A nanobody against a DUF6894 family protein

Let's begin with a methionine. It sits on a strand of our target, a DUF6894 family protein from Chelativorans sp., with a phenylalanine nearby and a helix rich in charged residues across the site.

Here is the target: MPFYRFHLKPDQKLPHCMDEEVLLPNTEAALKEATRTCGEMIRDIDGLPLGCEWRMEVADEEGPIFAITVGAKQMRWASR

And here is the starting nanobody: EVQLVESGGGLVQAGGSLRLSCVASGITNPKGLRAWYRQPPGNERDWVATIISGLTFYADSVKGRFTVSRDNAKNTLYLQMNSLEPEDTATYYCWDFKHDIWGQGTLVTVSS

Predicted structure:
């Protein structure tokens, strides 16, 4: 089974970079795991901060394969 | 209200092992991000390990020696610490991401 390196870059609520190598059968499995992990983080955030993002990058022995970026973007100022 | 209570700390000789437990009450996300931190005497709190969904992450200083896990039926987070070194001496804290709460800590002392 190939190793996949999951890298989670810190942002407001995640104070540290986290890296871990995980044995998974293929890239599809790695994408599913990354998706579930990001989903659980989003579920537990009570309102994403506007203008901030965090990212999970997944790599194999040949380098980065994909990343998931989560953020909320301000499109215009609200009067409230 | 949500509370975290750590236990399992104590005095151990270098090379020894300990298992820490963190029991949670009122927390409802069994796949959520939970973490262990430690505060060595006279120093800042340092990150040790994180579990979220199906992933575990470790600080470089503990990789291969420490294992984080959880038992959702008992609402309990574990830290298995093997091959302990004097540098592992610290108060160990459990942290819950969703509620941004900490336990009271459990002291681990590793003697040479």
């Amino acid at each position: 089974m190939p190793f996949y390196r999951f890298h989670l870059k810190p942002d407001q609520k995640l104070p540290h970079c986290m890296d871990e190598e995980v044995l998974l059968p293929n890239t599809e499995a790695a994408l599913k795991e990354a998706t579930r992990t990001c989903g659980e983080m989003i579920r537990d955030i009570d309102g994403l901060p506007l203008g901030c993002e965090w990212r999970m990058e997944v790599a194999d022995e040949e380098g980065p394969i994909f990343a998931i970026t989560v953020g909320a973007k301000q499109m215009r100022w609200a009067s409230r | 209200e949500v509370q975290l209570v750590e236990s399992g700390g104590g005095l151990v000789q270098a090379g020894g092992s300990l298992r820490l437990s963190c029991v949670a009450s009122g927390i409802t996300n069994p796949k959520g991000l939970r973490a262990w931190y430690r505060q060595p005497p006279g120093n800042e709190r340092d990150w040790v390990a994180t579990i979220i969904s199906g992933l575990t992450f470790y600080a470089d200083s503990v990789k291969g020696r420490f294992t984080v896990s959880r038992d959702n039926a008992k609402n309990t987070l574990y830290l298995q610490m093997n091959s302990l070194e004097p540098e592992d001496t610290a108060t160990y804290y459990c942290w819950d991401f969703k509620h941004d709460i900490w336990g009271q800590g459990t002291l681990v002392t590793v003697s040479s």

Numbering is sequential along each chain, not by an antibody scheme. That methionine is target M18, and the binder meets it with framework W47 and CDR2 residues T50 and F57. Every structure here is computed, and every verdict on binding comes from a prediction about the interface, not a measurement. All substitutions are in the binder, and each mutant is built on and compared with the best design so far, the incumbent.

Mutant 1. We start with F57N in CDR2, where the phenylalanine lies against target F6, M18, D19 and E20. The mutant is predicted to bind more weakly. The asparagine hydrogen-bonds to the target's C17 backbone but gives up F6 and E20, and the pose shifts, costing binder N29 its bonds to the helix. A small amide probably cannot replace the ring's broad nonpolar face.

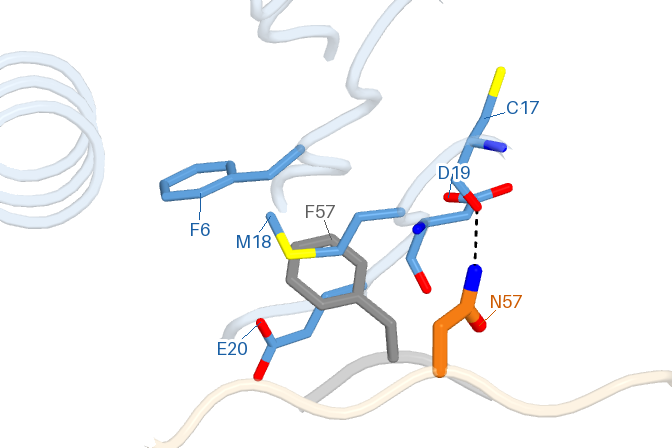
F57N beside target F6, C17, M18, D19 and E20, with the old side chain gray, the new one orange and target residues blue. Dashes in these pictures mark polar contacts in a single prediction; the text goes by what most predictions agree on, which may be fewer bonds.

Mutant 2. Next comes S53Y/F97D. The CDR2 serine touches target T37, and the CDR3 phenylalanine rests on target K13, L14, D44 and I45. This pair is predicted to be severely damaging. No reliable pose emerges, so we can only speculate: tyrosine may crowd the helix, or aspartate may put negative charge too near target D44.

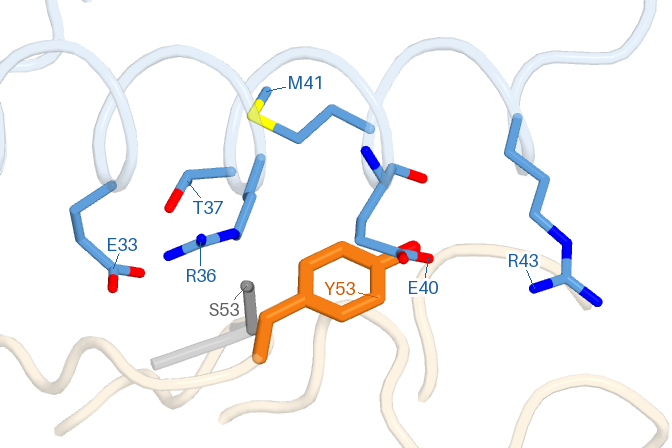
S53Y laid onto the incumbent's pose, near target E33, R36, T37 and E40.

Mutant 3. L55S/T56S shrinks neighbors in CDR2. The leucine contacts target F6, E33 and T37, while the threonine only grazes target E20. Binding is predicted to diminish sharply, and the nanobody cannot be placed with confidence. Losing the leucine's hydrophobic bulk is the likelier cause, though the pair is never separated.

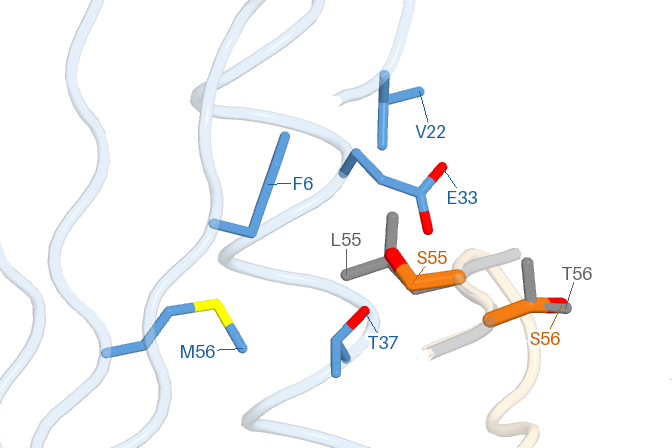
L55S/T56S laid onto the incumbent's pose, near target F6, V22, E33 and T37.

Mutant 4. In K31R/S53A, we replace a CDR1 lysine lying against target E40 and the serine beside target T37. Predicted binding is essentially unchanged, so the starting design stays. The arginine forms a salt bridge with E40 and the alanine still touches T37, while binder F97 slips off target L14. Perhaps an exposed salt bridge gains little over contact with water.

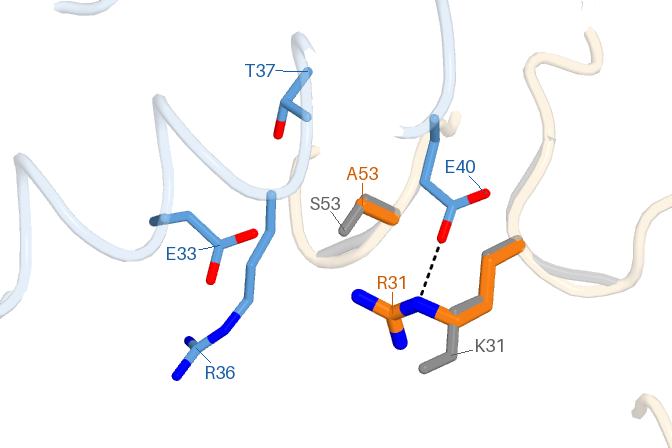
K31R/S53A with target E33, R36, T37 and E40.

Mutant 5. Now take T56R/K98N. The threonine is marginal to target E20, and the CDR3 lysine leans on target D44. The pair is predicted to destabilize the complex. The arginine hardly engages E20; the asparagine bonds to the D44 backbone and touches target I45. Binder N29 and G54 lose hydrogen bonds to the helix, and removing a positive charge beside D44 may also hurt.

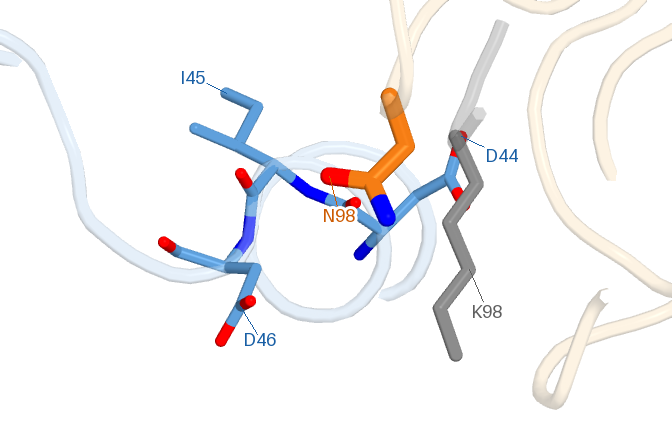
K98N with target D44, I45 and D46.

Mutant 6. N29H/L33M/S53G/G54S spans CDR1 and CDR2. N29 hydrogen-bonds to target E40 and D44, L33 touches target L14, S53 touches target T37, and the G54 backbone bonds to target E33. The set is predicted to be tolerated, with no real gain, and is not kept. Histidine preserves the asparagine's bonds, methionine stays on L14 and the new serine bonds to E33, while glycine leaves T37. These look like largely even trades.

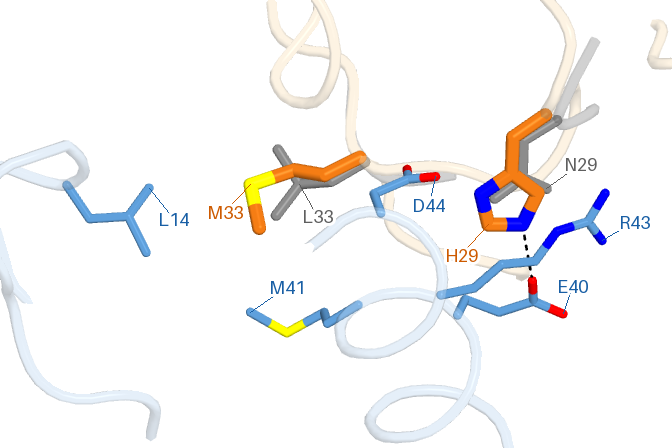
N29H/L33M with target L14, E40, M41, R43 and D44.

Mutant 7. I52M changes a CDR2 isoleucine seated on target T37, E40 and M41, along the helix. Here the prediction is weaker binding. The methionine reaches target M18 but leaves E40, and binder N29 loses much of its hold on the helix. The compact, branched isoleucine probably sets the spacing better than a long flexible chain.

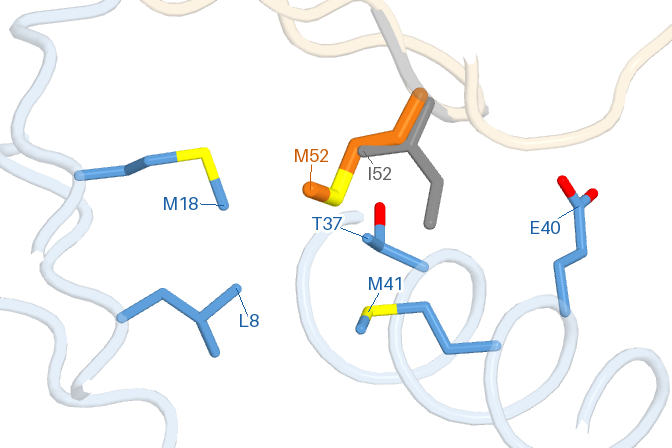
I52M with target L8, M18, T37, E40 and M41.

Mutant 8. Consider K31R/L33M/G54S/F97Y. The old residues meet target E40, L14 and E33, respectively, with F97 against K13, L14, D44 and I45. The combination is predicted to boost binding and becomes the incumbent. R31 makes its salt bridge, M33 spreads across target L14, M18 and M41, and S54 bonds to E33. Y97 hydrogen-bonds to target D11 and, through backbone, to K13. The other substitutions appeared earlier in neutral mutants, so the tyrosine, a ring with a polar tip, is a tempting explanation, but nothing isolates it.

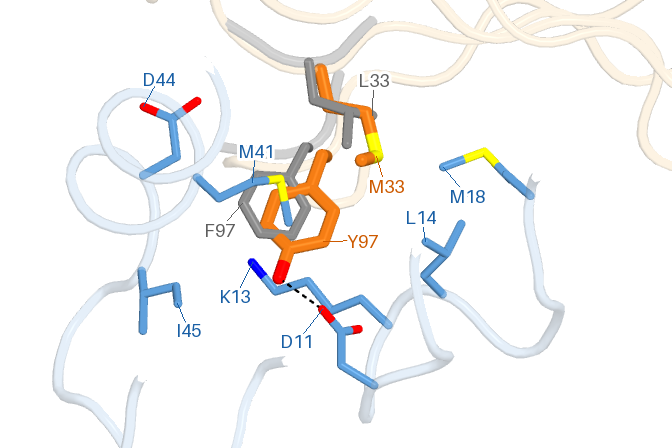
F97Y/L33M with target D11, K13, L14, M18, M41 and D44.

Mutant 9. I52L/Y97G alters the isoleucine on the helix and the tyrosine at target D11, K13 and M41. The pair is predicted to diminish binding. Leucine keeps target T37 and M41 but not E40, and glycine scarcely reaches K13. Binder K98 also loses its backbone bond to K13. Removing the ring probably loosens CDR3's hold on this loop, though the leucine may share the blame.

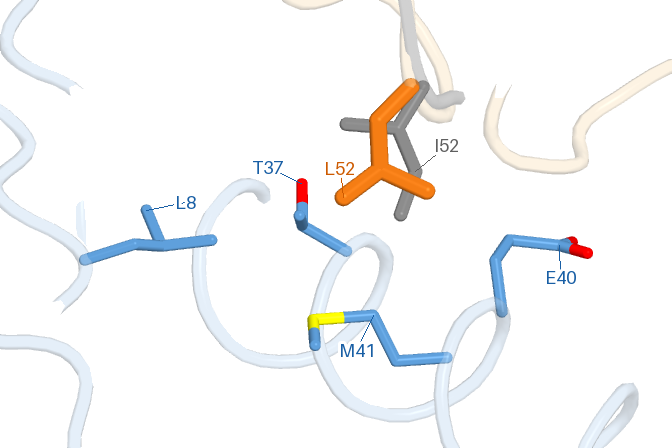
I52L with target L8, T37, E40 and M41.

Mutant 10. With F57P/Y58R, we replace the ring on target F6, L8 and M18 through E20, and a tyrosine that just brushes E20. The complex is predicted to be greatly destabilized. Proline retains only M18 and E20, and arginine finds no lasting partner. Binder R31 leaves target E40 and ends up near the like-charged target R36. Proline may both uncover the hydrophobic patch and distort the binder's backbone.

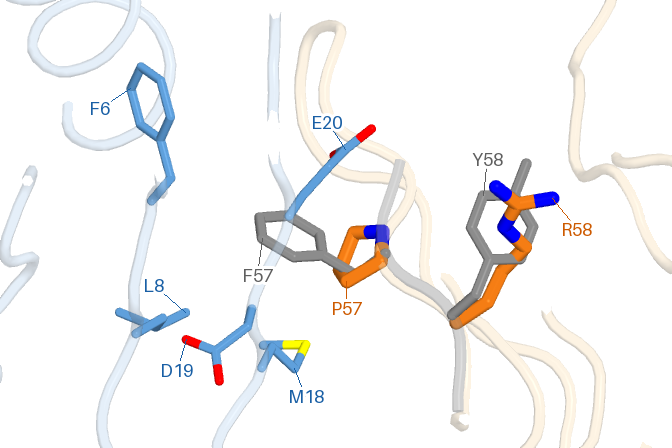
F57P/Y58R with target F6, L8, M18, D19 and E20.

Mutant 11. N29R/R31Y/M33Y/Y58F mainly reworks CDR1, where N29 bonds to target E40 and D44, R31 pairs with E40, and M33 covers target L14, M18 and M41. Y58 skims target E20. This mutant is predicted to bind far more weakly. R29 pairs with D44 but sits close to positive target R43, Y31 forfeits the salt bridge, and Y33 misses M18. F58 remains peripheral. Charge repulsion and added bulk could both contribute.

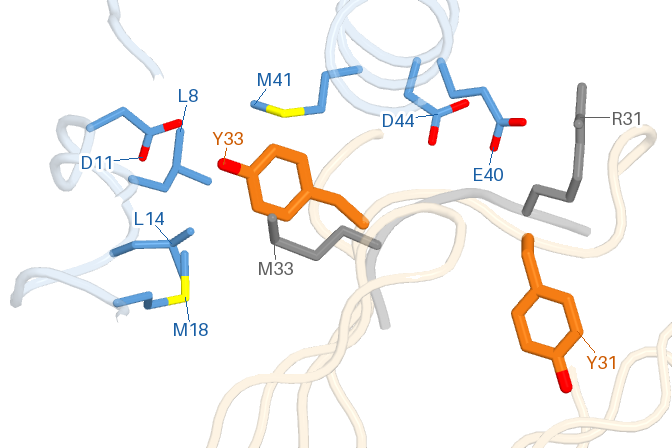
M33Y/R31Y with target L14, M18, E40, M41 and D44.

Mutant 12. I52Q/S53D/L55Y/F57K changes the CDR2 residues that span the target from T37 and M41 on the helix to F6 and M18 on the strands. The set is predicted to be very damaging, and it yields no trustworthy pose. Plausibly, polar and charged groups suit this nonpolar surface poorly, but we cannot single out a substitution.

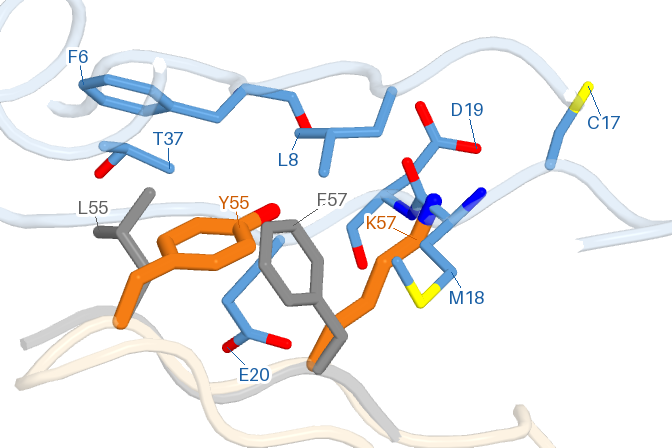
F57K/L55Y laid onto the incumbent's pose, near target F6, L8, M18, E20 and T37.

Mutant 13. Y58H stands alone, replacing the tyrosine that barely reaches target E20. It is predicted to stabilize the complex, and we carry it forward. The histidine hydrogen-bonds to E20 through both side chain and backbone, and framework K63 bonds to the target's D19 backbone. A shorter ring with a donor nitrogen seems to fit this acidic edge, outweighing some lost packing elsewhere.

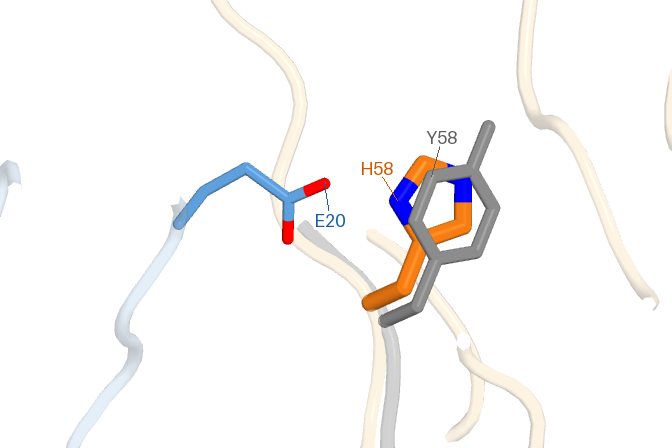
Y58H with target E20.

Mutant 14. In N29H/T50S, the asparagine currently bonds to target E40, R43 and D44, and the CDR2 threonine touches target M18. Tighter binding is predicted, making this the incumbent. Histidine keeps those bonds and also lies against E40, while serine stays on M18. Binder M33 regains M18 and binder Y97 regains target M41. The smaller serine may let its neighbors settle, but N29H, seen before only in a neutral set, may also contribute.

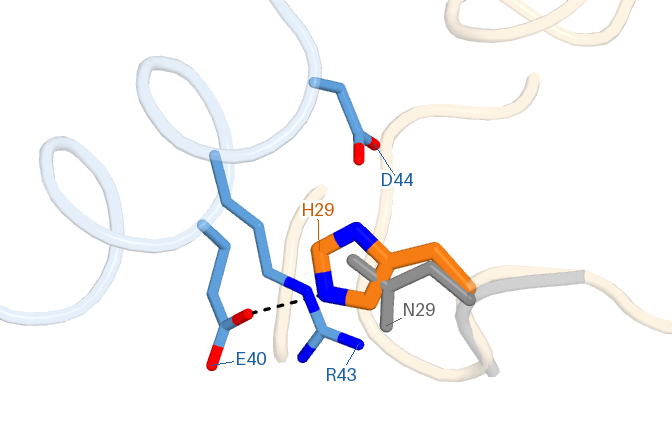
N29H with target E40, R43 and D44.

Mutant 15. F57H exchanges one ring for another over target F6, M18, D19 and E20. It is predicted to diminish binding greatly. The histidine hydrogen-bonds to E20 and to the backbone of target C17 and D19, yet loses F6. As with asparagine, new hydrogen bonds apparently fail to repay the lost hydrophobic contact.

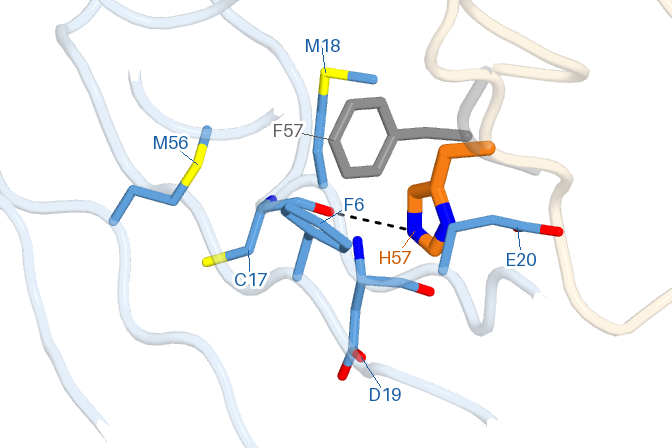
F57H with target F6, C17, M18, D19 and E20.

Mutant 16. F57R/K98L replaces that same phenylalanine and the lysine that touches target D44 and bonds through backbone to target K13. The prediction is much weaker binding, with no dependable pose. Although acidic residues lie close to position 57, arginine probably suits F6 and M18 badly, and leucine removes the charge beside D44.

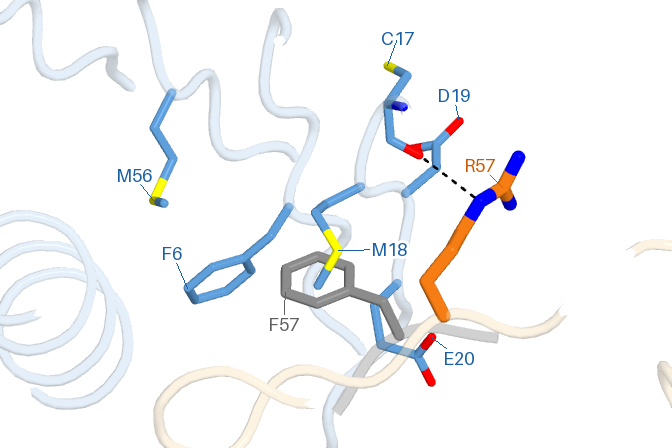
F57R with target F6, M18, D19 and E20.

Mutant 17. M33V/F57V puts valine in place of the methionine on target L14, M18 and M41 and the phenylalanine on the target's strands. Together they are predicted to destabilize the complex severely. V33 makes only a backbone bond to target D44, V57 touches only M18, and binder H58 loses a hydrogen bond to target E20. Hydrophobicity without reach seems insufficient.

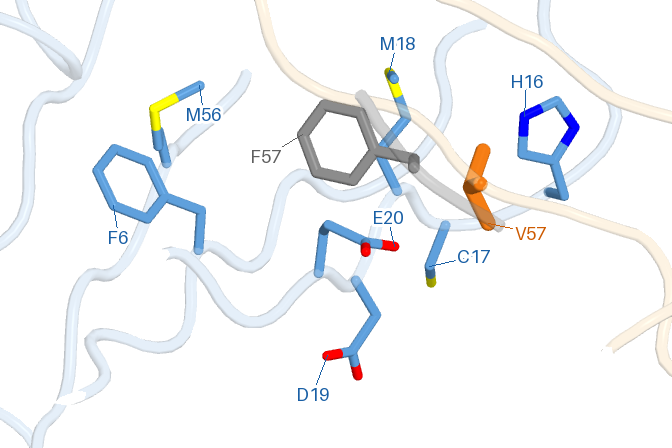
F57V with target F6, M18, D19 and E20.

The best design overall is mutant 14, which carries N29H/K31R/L33M/T50S/G54S/Y58H/F97Y. It has a confidently modelled interface and is predicted to bind far more tightly than the starting nanobody.

Its sequence is: EVQLVESGGGLVQAGGSLRLSCVASGITHPRGMRAWYRQPPGNERDWVASIISSLTFHADSVKGRFTVSRDNAKNTLYLQMNSLEPEDTATYYCWDYKHDIWGQGTLVTVSS

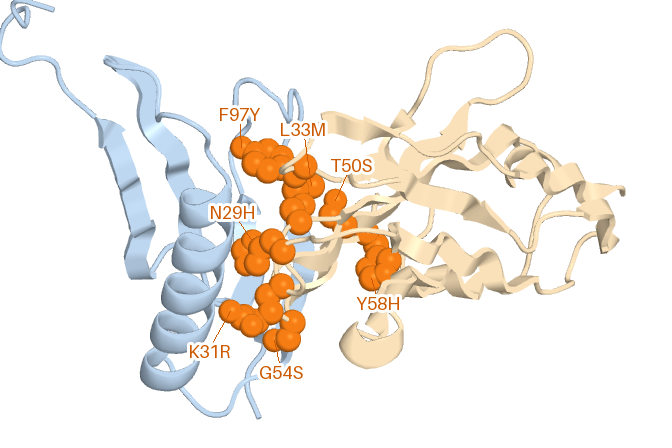
The whole final complex, with the target pale blue, the binder pale orange and side chains that differ from the start as orange spheres.

So what does this target want? The predictions favor a hydrophobic center over target F6, M18, T37 and M41. Binder position 57 gives the clearest lesson: every mutant replacing its phenylalanine is predicted to bind more weakly. Beside it, they favor branched I52 and L55, a long flexible M33, and a small residue at 50, with framework W47 also on M18.

Around that center, they favor well-placed polar groups: binder H58 at target E20, H29 and R31 at the acidic helix residues, S54 at target E33, Y97 at target D11 and K13, and K98 beside target D44. Among these, only H58 has its benefit shown in isolation.

They disfavor trading central packing for hydrogen bonds or charge, shortening the side chains that reach the hydrophobic patch, stripping the ring from position 97, and probably crowding target R43 with positive charge.